Antibody Fv design against an ArnR1-like winged helix-turn-helix protein

The target was an ArnR1-like winged helix-turn-helix domain-containing protein from Myxococcia, and the sequence used may represent just one domain of it.

Target sequence: MAASVDDQTARKGILKQLARNAGSVHIRELHEFSTLRFSRGHQEFSALMEGLVADGLVLYDGQVFHLTEEGQAACGGMLM

Starting Fv: VH: EVQLVESGGGLIQPGGSLRLSCAASGLTISSAFMSWVRQAPGKGLEWVSVLLNARNTYYAGSVKGRFTISRDNSKNTLYLQMNSLRAEDTAVYYCARDRITIGLDVWGQGTTVTVSS VL: DIQMTQSPSSLSASVGDRVTITCRASQSVYNDLNWYQQKPGKAPKLLIYAASNLQSGVPSRFSGSGSGTDFTLTISSLQPEDFATYYCQQGYNSPVYTFGPGTKVDIK

A model of the two together, with the target as the first chain:
Amino acid sequence: MAASVDDQTARKGILKQLARNAGSVHIRELHEFSTLRFSRGHQEFSALMEGLVADGLVLYDGQVFHLTEEGQAACGGMLM
Amino acid sequence: EVQLVESGGGLIQPGGSLRLSCAASGLTISSAFMSWVRQAPGKGLEWVSVLLNARNTYYAGSVKGRFTISRDNSKNTLYLQMNSLRAEDTAVYYCARDRITIGLDVWGQGTTVTVSS
Amino acid sequence: DIQMTQSPSSLSASVGDRVTITCRASQSVYNDLNWYQQKPGKAPKLLIYAASNLQSGVPSRFSGSGSGTDFTLTISSLQPEDFATYYCQQGYNSPVYTFGPGTKVDIK
Repeated sequence: MAASVDDQTARKGILKQLARNAGSVHIRELHEFSTLRFSRGHQEFSALMEGLVADGLVLYDGQVFHLTEEGQAACGGMLM
Repeated sequence: EVQLVESGGGLIQPGGSLRLSCAASGLTISSAFMSWVRQAPGKGLEWVSVLLNARNTYYAGSVKGRFTISRDNSKNTLYLQMNSLRAEDTAVYYCARDRITIGLDVWGQGTTVTVSS
Repeated sequence: DIQMTQSPSSLSASVGDRVTITCRASQSVYNDLNWYQQKPGKAPKLLIYAASNLQSGVPSRFSGSGSGTDFTLTISSLQPEDFATYYCQQGYNSPVYTFGPGTKVDIK
């Protein structure tokens, strides 16, 4: 079986996508990104984002995900 | 294996206060988004409130300013503080796990609040 | 506010019938439409999410379709255990959600 994208790679990819967008991405756009880039649809996306929120790396305001300072650091010091 | 158990319902007079609890097992409240949904006798479902985090809580217009959703992560428990209760608040109150892009995929069995003289 | 309507408000059908329930939103909710089943005295149960995705453990006789403002829940062959009230719910206007008024399905 071809290697699939593991959870850590998907998490870092999501954090980098947020960083590339000035720290904020709307849920619909981030969900589409997750589906297209990592094949993580509704169930897997929900679980992934819940994990990032639980770890304090992102915040969700009901429409938009926001990268925290801790999330910025976790994506390898991706600087602005 | 995921369970939500509501408690704290009862009979209360108009203007009174009541705090509902929702104890979770098989899931971690601090990593979940949680909603309260109510159902008046013989009526449909009405979304009441959602907790996303300490700074992002949202309410239906009918309860805003009177109800407060909160959680205690150390007890793995969600709360709904209900103040200035009215007869129209009479309902079964459900807590539910709110999965983004999906919906309310786990529900408790509900607790009954009756607001009556 | 997104208002939700459902049609019919109630229906009676025989075991084995194909049952169709409709839900209409007052504005486009794209595909952010869920369906729930509720039996008397019980909590609701998620059946369908994002218009057409079957929740795990839900029998394949349930299906959902539609997008925008008009949505349909179909039970391809009604069973005795499908005797319940069915609610649609929009999730588009997160964090504010709206349920439809419900459709009661009775077995003839």

The site combined a helical surface (Ile27, Arg28, His31 and much of His42 to Asp55) with strands and a loop running from Leu59 to Phe65. VH CDR-H3 lay at its centre, with Ile100 against target Ile27, Ser46, Met49, Tyr60 and Phe65, and Arg99 in a salt bridge with target Glu50. Numbering is sequential along each chain and follows no antibody scheme. All structures and binding effects described here were computed, and none was measured in a laboratory.

1. Relative to the starting design, VH Ser31Arg was predicted to bind better. The short serine in CDR-H1 had only grazed target Glu50 and Ala54. Arginine lay against Ala54 and formed a salt bridge with Asp55. Its length, and perhaps its charge, appeared to suit this acidic stretch of helix. This candidate became the running best.

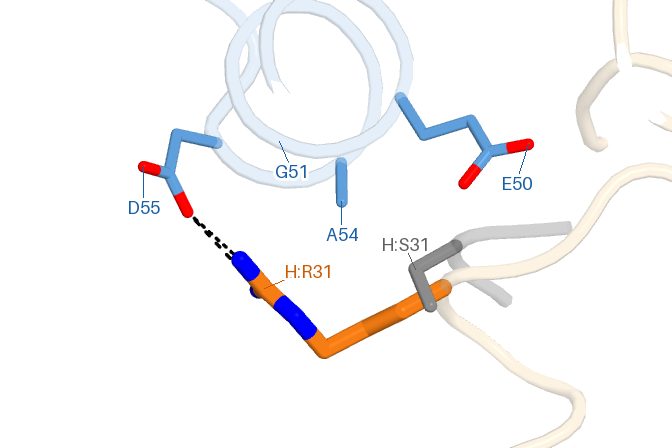
VH Ser31Arg near target Glu50, Gly51, Ala54 and Asp55, with the old side chain in gray, the new one in orange and target residues in blue. Here and below, any dashes link polar atoms that lie close in one sampled model; the discussion ignores those that don't recur across predictions.

2. Versus the running best, the VH Leu52Tyr variant was predicted to be the stronger binder. Leucine in CDR-H2 had rested on target Tyr60 and Asp61, whereas tyrosine met Tyr60 and Gly62. A flat ring may have fitted well over the backbone that glycine leaves exposed. Elsewhere, VH Thr101 traded packing against target His42 for hydrogen bonds to it, VL Ala50 lost contact with His42, and VL Ser94 gained a hydrogen bond to target Gln63. The replacement was carried forward.

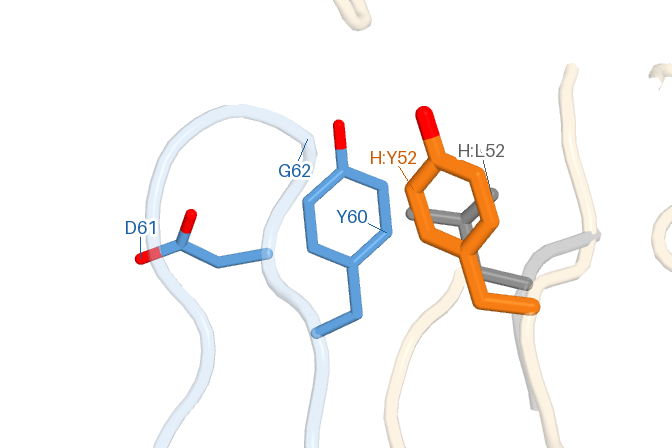
VH Leu52Tyr with target Tyr60, Asp61 and Gly62.

3. The variant combining VH Asn56Val and VL Tyr30Ile was expected to bind the target about as well as the running best. VH position 56 in CDR-H2 stayed on the fringe, its faint contacts shifting from target Leu59 and Tyr60 to Tyr60 and Asp61. In CDR-L1, isoleucine leaned on target Arg28 as tyrosine had, suggesting that this contact did not need a ring. Neither replacement was kept.

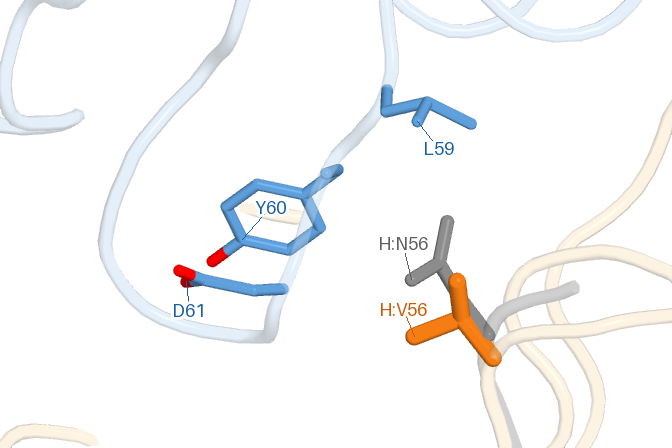
VH Asn56Val with target Leu59, Tyr60 and Asp61.

4. VH Arg31Tyr with VH Ile102Pro: a far worse binder, by prediction. Arg31 had engaged target Ala54 and Asp55, and Ile102 had sat against target His42 and Gln43. The candidate could not be placed reliably on the target, so its contacts were unknown. Tyrosine cannot form a salt bridge, and proline may have distorted CDR-H3 by restricting its backbone, but the two effects could not be separated. Both replacements were dropped.

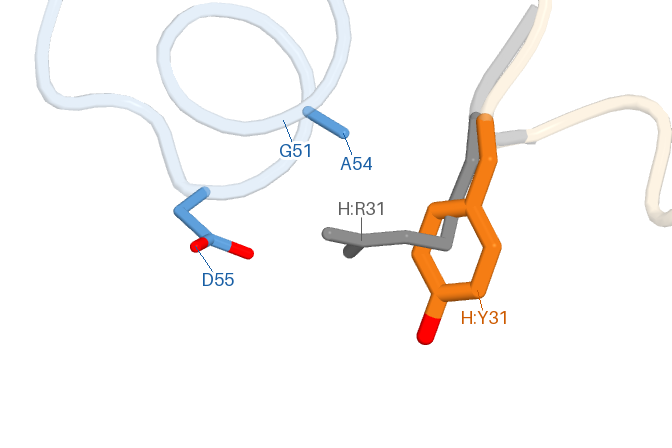
VH Arg31Tyr, laid onto the earlier design's pose, with target Gly51, Ala54 and Asp55.

5. Following VL Asp32Leu, the target was expected to be bound less well than by the running best. The CDR-L1 aspartate had made no lasting contact, and leucine reached target Ile27. Although a few other contacts appeared too, VH Ile100 lost its packing against target Ser46 and Met49, and VL Tyr92 lost a backbone hydrogen bond to target Gln63. The new hydrophobic contact may have come at the cost of unsettling the centre, and leucine also removed a negative charge near target Arg28. Aspartate was retained.

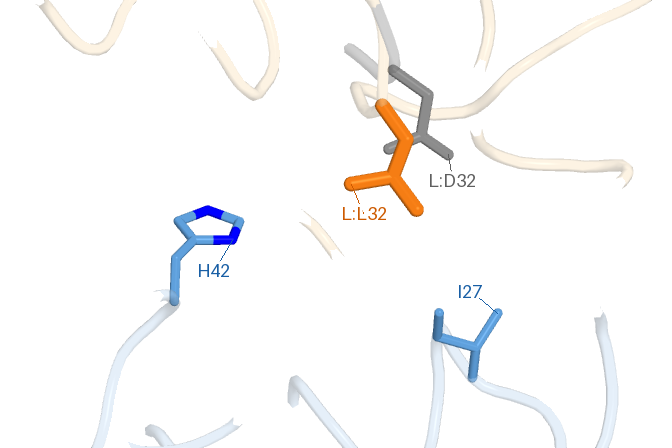
VL Asp32Leu with target Ile27 and His42.

6. Relative to the running best, VL Asn53Gly was predicted to bind about the same. The CDR-L2 asparagine had merely brushed target His42, and glycine made no persistent contact. The side chain seemed to contribute little, and the running best stood.

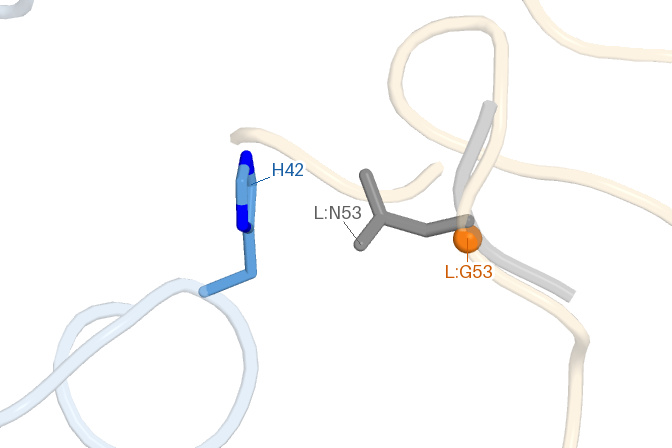
VL Asn53Gly with target His42.

7. Versus the running best, the VH Ile102Leu variant was modelled as the weaker binder. Both isomers sat against target His42 and Gln43, and no contact was lost, so the contacts did not explain the decline. Possibly isoleucine's branch at the beta carbon helped to shape CDR-H3. Leucine was not adopted.

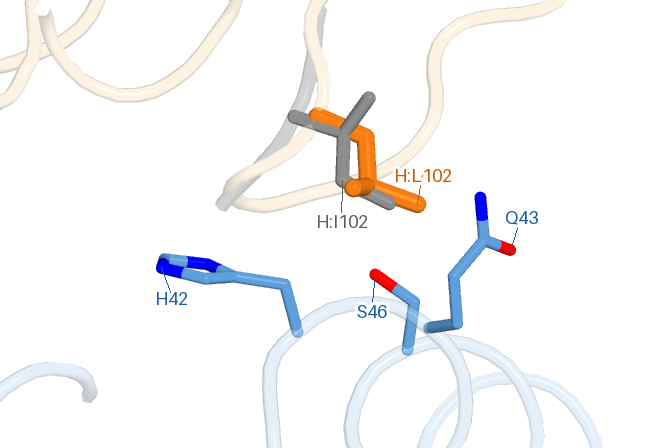
VH Ile102Leu with target His42, Gln43 and Ser46.

8. The variant combining VH Ile102Leu and VL Ser94Glu was expected to bind far less avidly than the running best. Leu102 again met target His42 and Gln43. In CDR-L3, Ser94 had nestled against target Gly62 and hydrogen-bonded to its backbone and to Gln63, while glutamate kept only a glancing contact with Gln63. VH Thr101 also lost its contact with target His31 and a backbone hydrogen bond to His42. Because Ile102Leu alone had cost less, the further decline pointed to Ser94Glu, plausibly too long for this close approach and unfavorably charged near target Asp61. The pair was discarded.

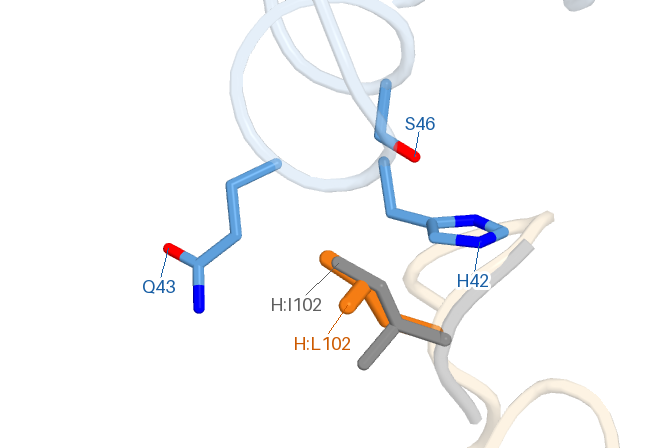
VH Ile102Leu in the double variant, with target His42, Gln43 and Ser46.

9. VH Phe33Tyr: a worse binder, as modelled. In the running best, this CDR-H1 phenylalanine lay against target Glu50 and Val53, but tyrosine contacted Tyr60 instead. New hydrogen bonds formed elsewhere, while VH Arg31 lost its salt bridge to target Asp55, VH Tyr58 left Asp61, and VH Arg99 lost a hydrogen bond to the Gln43 backbone. The added hydroxyl may have shifted the ring and its neighbours away from the helix. Phenylalanine stayed.

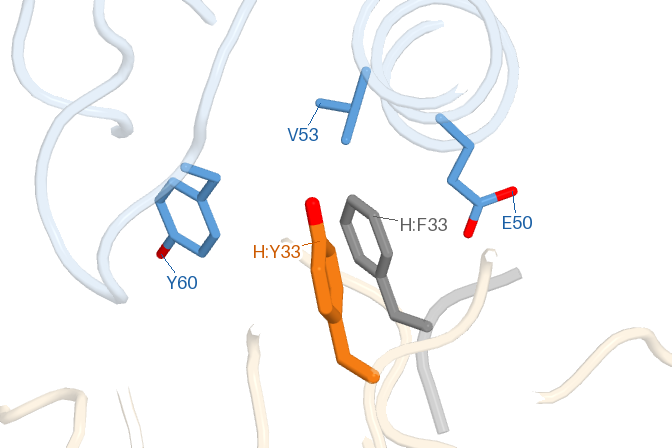
VH Phe33Tyr with target Glu50, Val53 and Tyr60.

10. Following VH Ile102Val and VL Asp32Glu, the target was expected to be bound better than by the running best. Valine preserved both the beta branch and the contacts with target His42 and Gln43. Glutamate, one methylene longer than aspartate, formed a salt bridge with target Arg28. VL Gln55 gained a hydrogen bond to target Gln43, although VH Arg99 gave up hydrogen bonds to Gln43 and Ser46. The new salt bridge was a plausible cause of the gain, but neither replacement was tried alone. Both were carried forward.

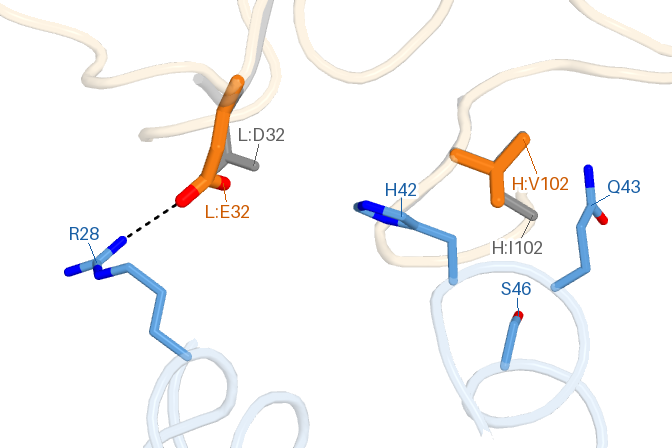
VH Ile102Val and VL Asp32Glu with target Arg28, His42, Gln43 and Ser46.

11. Relative to the running best, VH Thr101Asn was predicted to bind worse. This CDR-H3 threonine had fitted among target Ile27, His31, His42 and Phe45 while hydrogen-bonding to the backbone and side chain of His42. Asparagine kept the Ile27 contact and hydrogen-bonded to His31, but lost His42 and Phe45. The partly polar pocket seemed to prefer threonine's compact pairing of methyl and hydroxyl to an amide. Threonine was retained.

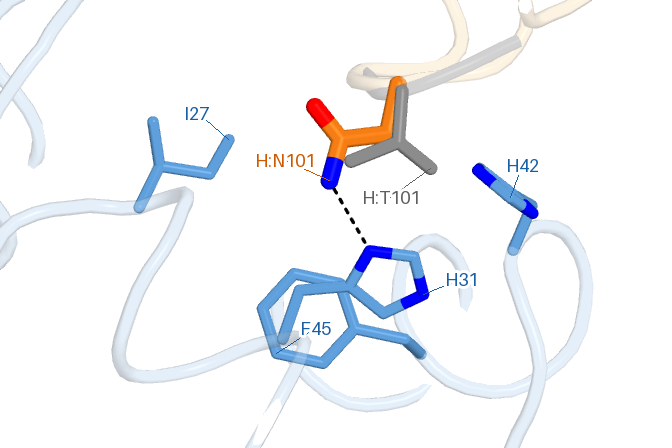
VH Thr101Asn with target Ile27, His31, His42 and Phe45.

12. Versus the running best, the VH Asn56Asp variant was computed to be about as good a binder. Both residues only skimmed target Leu59 and Tyr60. Together with the earlier valine, this suggested a peripheral position largely indifferent to charge or polarity. The replacement was not kept.

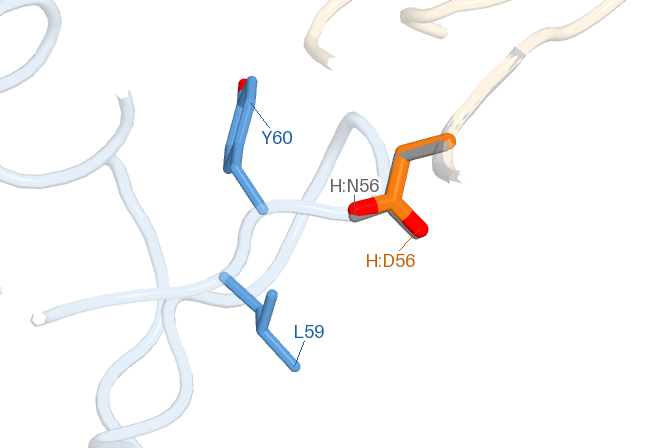
VH Asn56Asp with target Leu59 and Tyr60.

13. The variant combining VL Tyr49Glu and VL Asn93Leu was expected to bind far less avidly than the running best. At framework position 49, glutamate still touched target His42, and CDR-L3 position 93 remained in marginal contact with target Gln63. VL Gln55 lost its hydrogen bond to target Gln43, while VH Thr101 gained one to Ser46. These small shifts did not account for so large a drop. Exchanging a ring for a charge beside His42 may have been costly, but the leucine could not be cleared of a role. Neither was adopted.

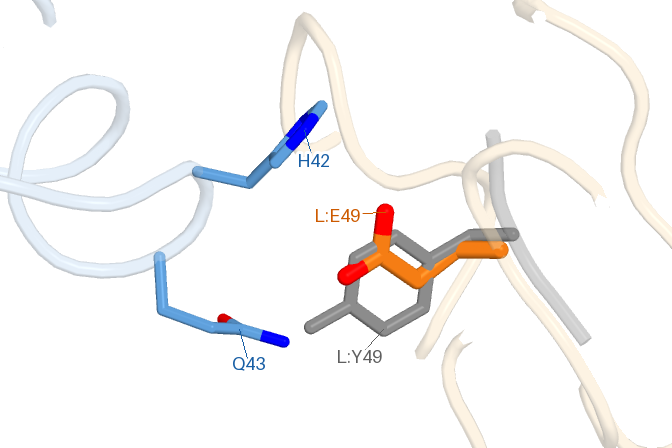
VL Tyr49Glu with target His42 and Gln43.

14. VH Arg31Ser with VH Ile100Val: a worse binder, by computation. Returning to serine gave up the salt bridge with target Asp55 and most of the contact with Ala54. Valine held on to target Ile27, Ser46 and Tyr60 but no longer reached Met49 or Phe65, which suggested an underfilled hydrophobic pocket. Serine had already fared worse than arginine in the first comparison, however, so any separate cost of valine remained uncertain. The running best was unchanged.

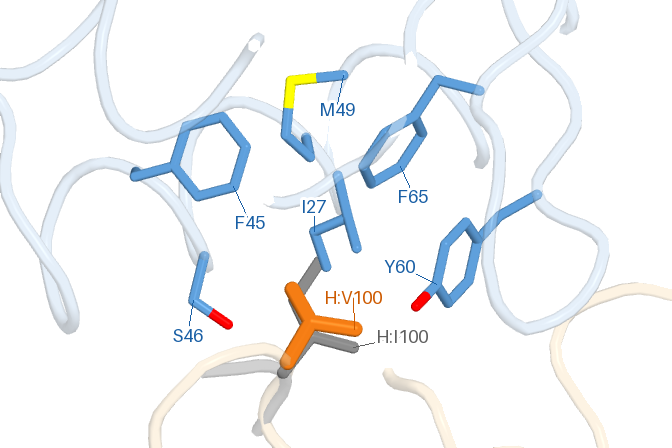
VH Ile100Val with target Ile27, Phe45, Ser46, Met49, Tyr60 and Phe65.

15. Following VH Arg31Gln, the target was expected to be bound about as well as by the running best. Glutamine lacked the salt bridge to target Asp55 and made only light contact with Glu50, Gly51 and Ala54. The bridge therefore seemed dispensable in this background. A long, flexible polar side chain may have been enough, though the contacts did not show why glutamine should serve better than serine. Arginine stayed.

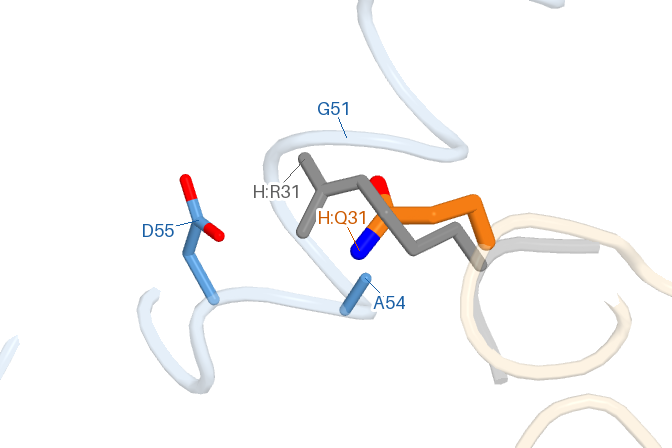
VH Arg31Gln with target Gly51, Ala54 and Asp55.

The best design overall was candidate 10, carrying VH Ser31Arg, Leu52Tyr and Ile102Val together with VL Asp32Glu. It was predicted to bind far better than the starting Fv, and its interface was modelled with confidence.

Final Fv: VH: EVQLVESGGGLIQPGGSLRLSCAASGLTISRAFMSWVRQAPGKGLEWVSVLYNARNTYYAGSVKGRFTISRDNSKNTLYLQMNSLRAEDTAVYYCARDRITVGLDVWGQGTTVTVSS VL: DIQMTQSPSSLSASVGDRVTITCRASQSVYNELNWYQQKPGKAPKLLIYAASNLQSGVPSRFSGSGSGTDFTLTISSLQPEDFATYYCQQGYNSPVYTFGPGTKVDIK

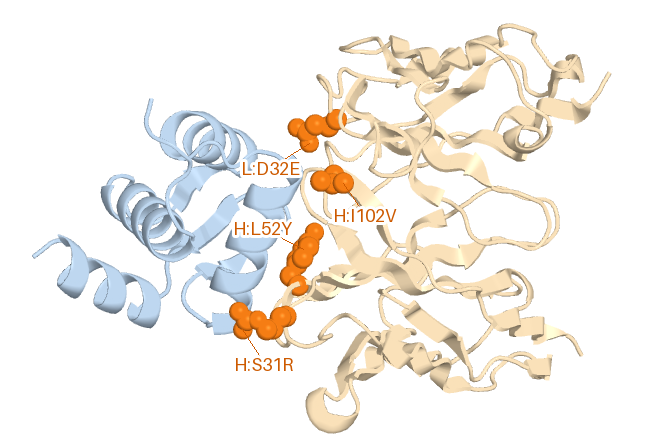
The whole final complex, with the target in pale blue, the Fv in pale orange and side chains that differ from the start as orange spheres.

For this target, the predictions favored an interface centred on VH CDR-H3. Ile100 filled the hydrophobic pocket formed by target Ile27, Met49, Tyr60 and Phe65, Thr101 both packed and hydrogen-bonded around target His42, and a beta-branched valine or isoleucine suited position 102. Arg99, never varied, paired with target Glu50. Around this core, the preferred VH residues were phenylalanine at 33 against target Glu50 and Val53, tyrosine at 52 over Tyr60 and Gly62, and arginine or glutamine at 31 beside Ala54. In VL, the predictions favored a small hydrogen-bonding serine at 94 against the target's Gly62–Gln63 loop and, on evidence from paired replacements only, glutamate at 32 facing Arg28 and tyrosine at 49 beside His42. VH 56 and VL 30 and 53 appeared tolerant of the changes tried.

The predictions argued against serine at VH 31, tyrosine at VH 33, asparagine at VH 101, leucine at VH 102 or VL 32, and glutamate at VL 94. They also disfavored VH Arg31Tyr with Ile102Pro, and VL Tyr49Glu with Asn93Leu, without showing which member of each pair did the harm.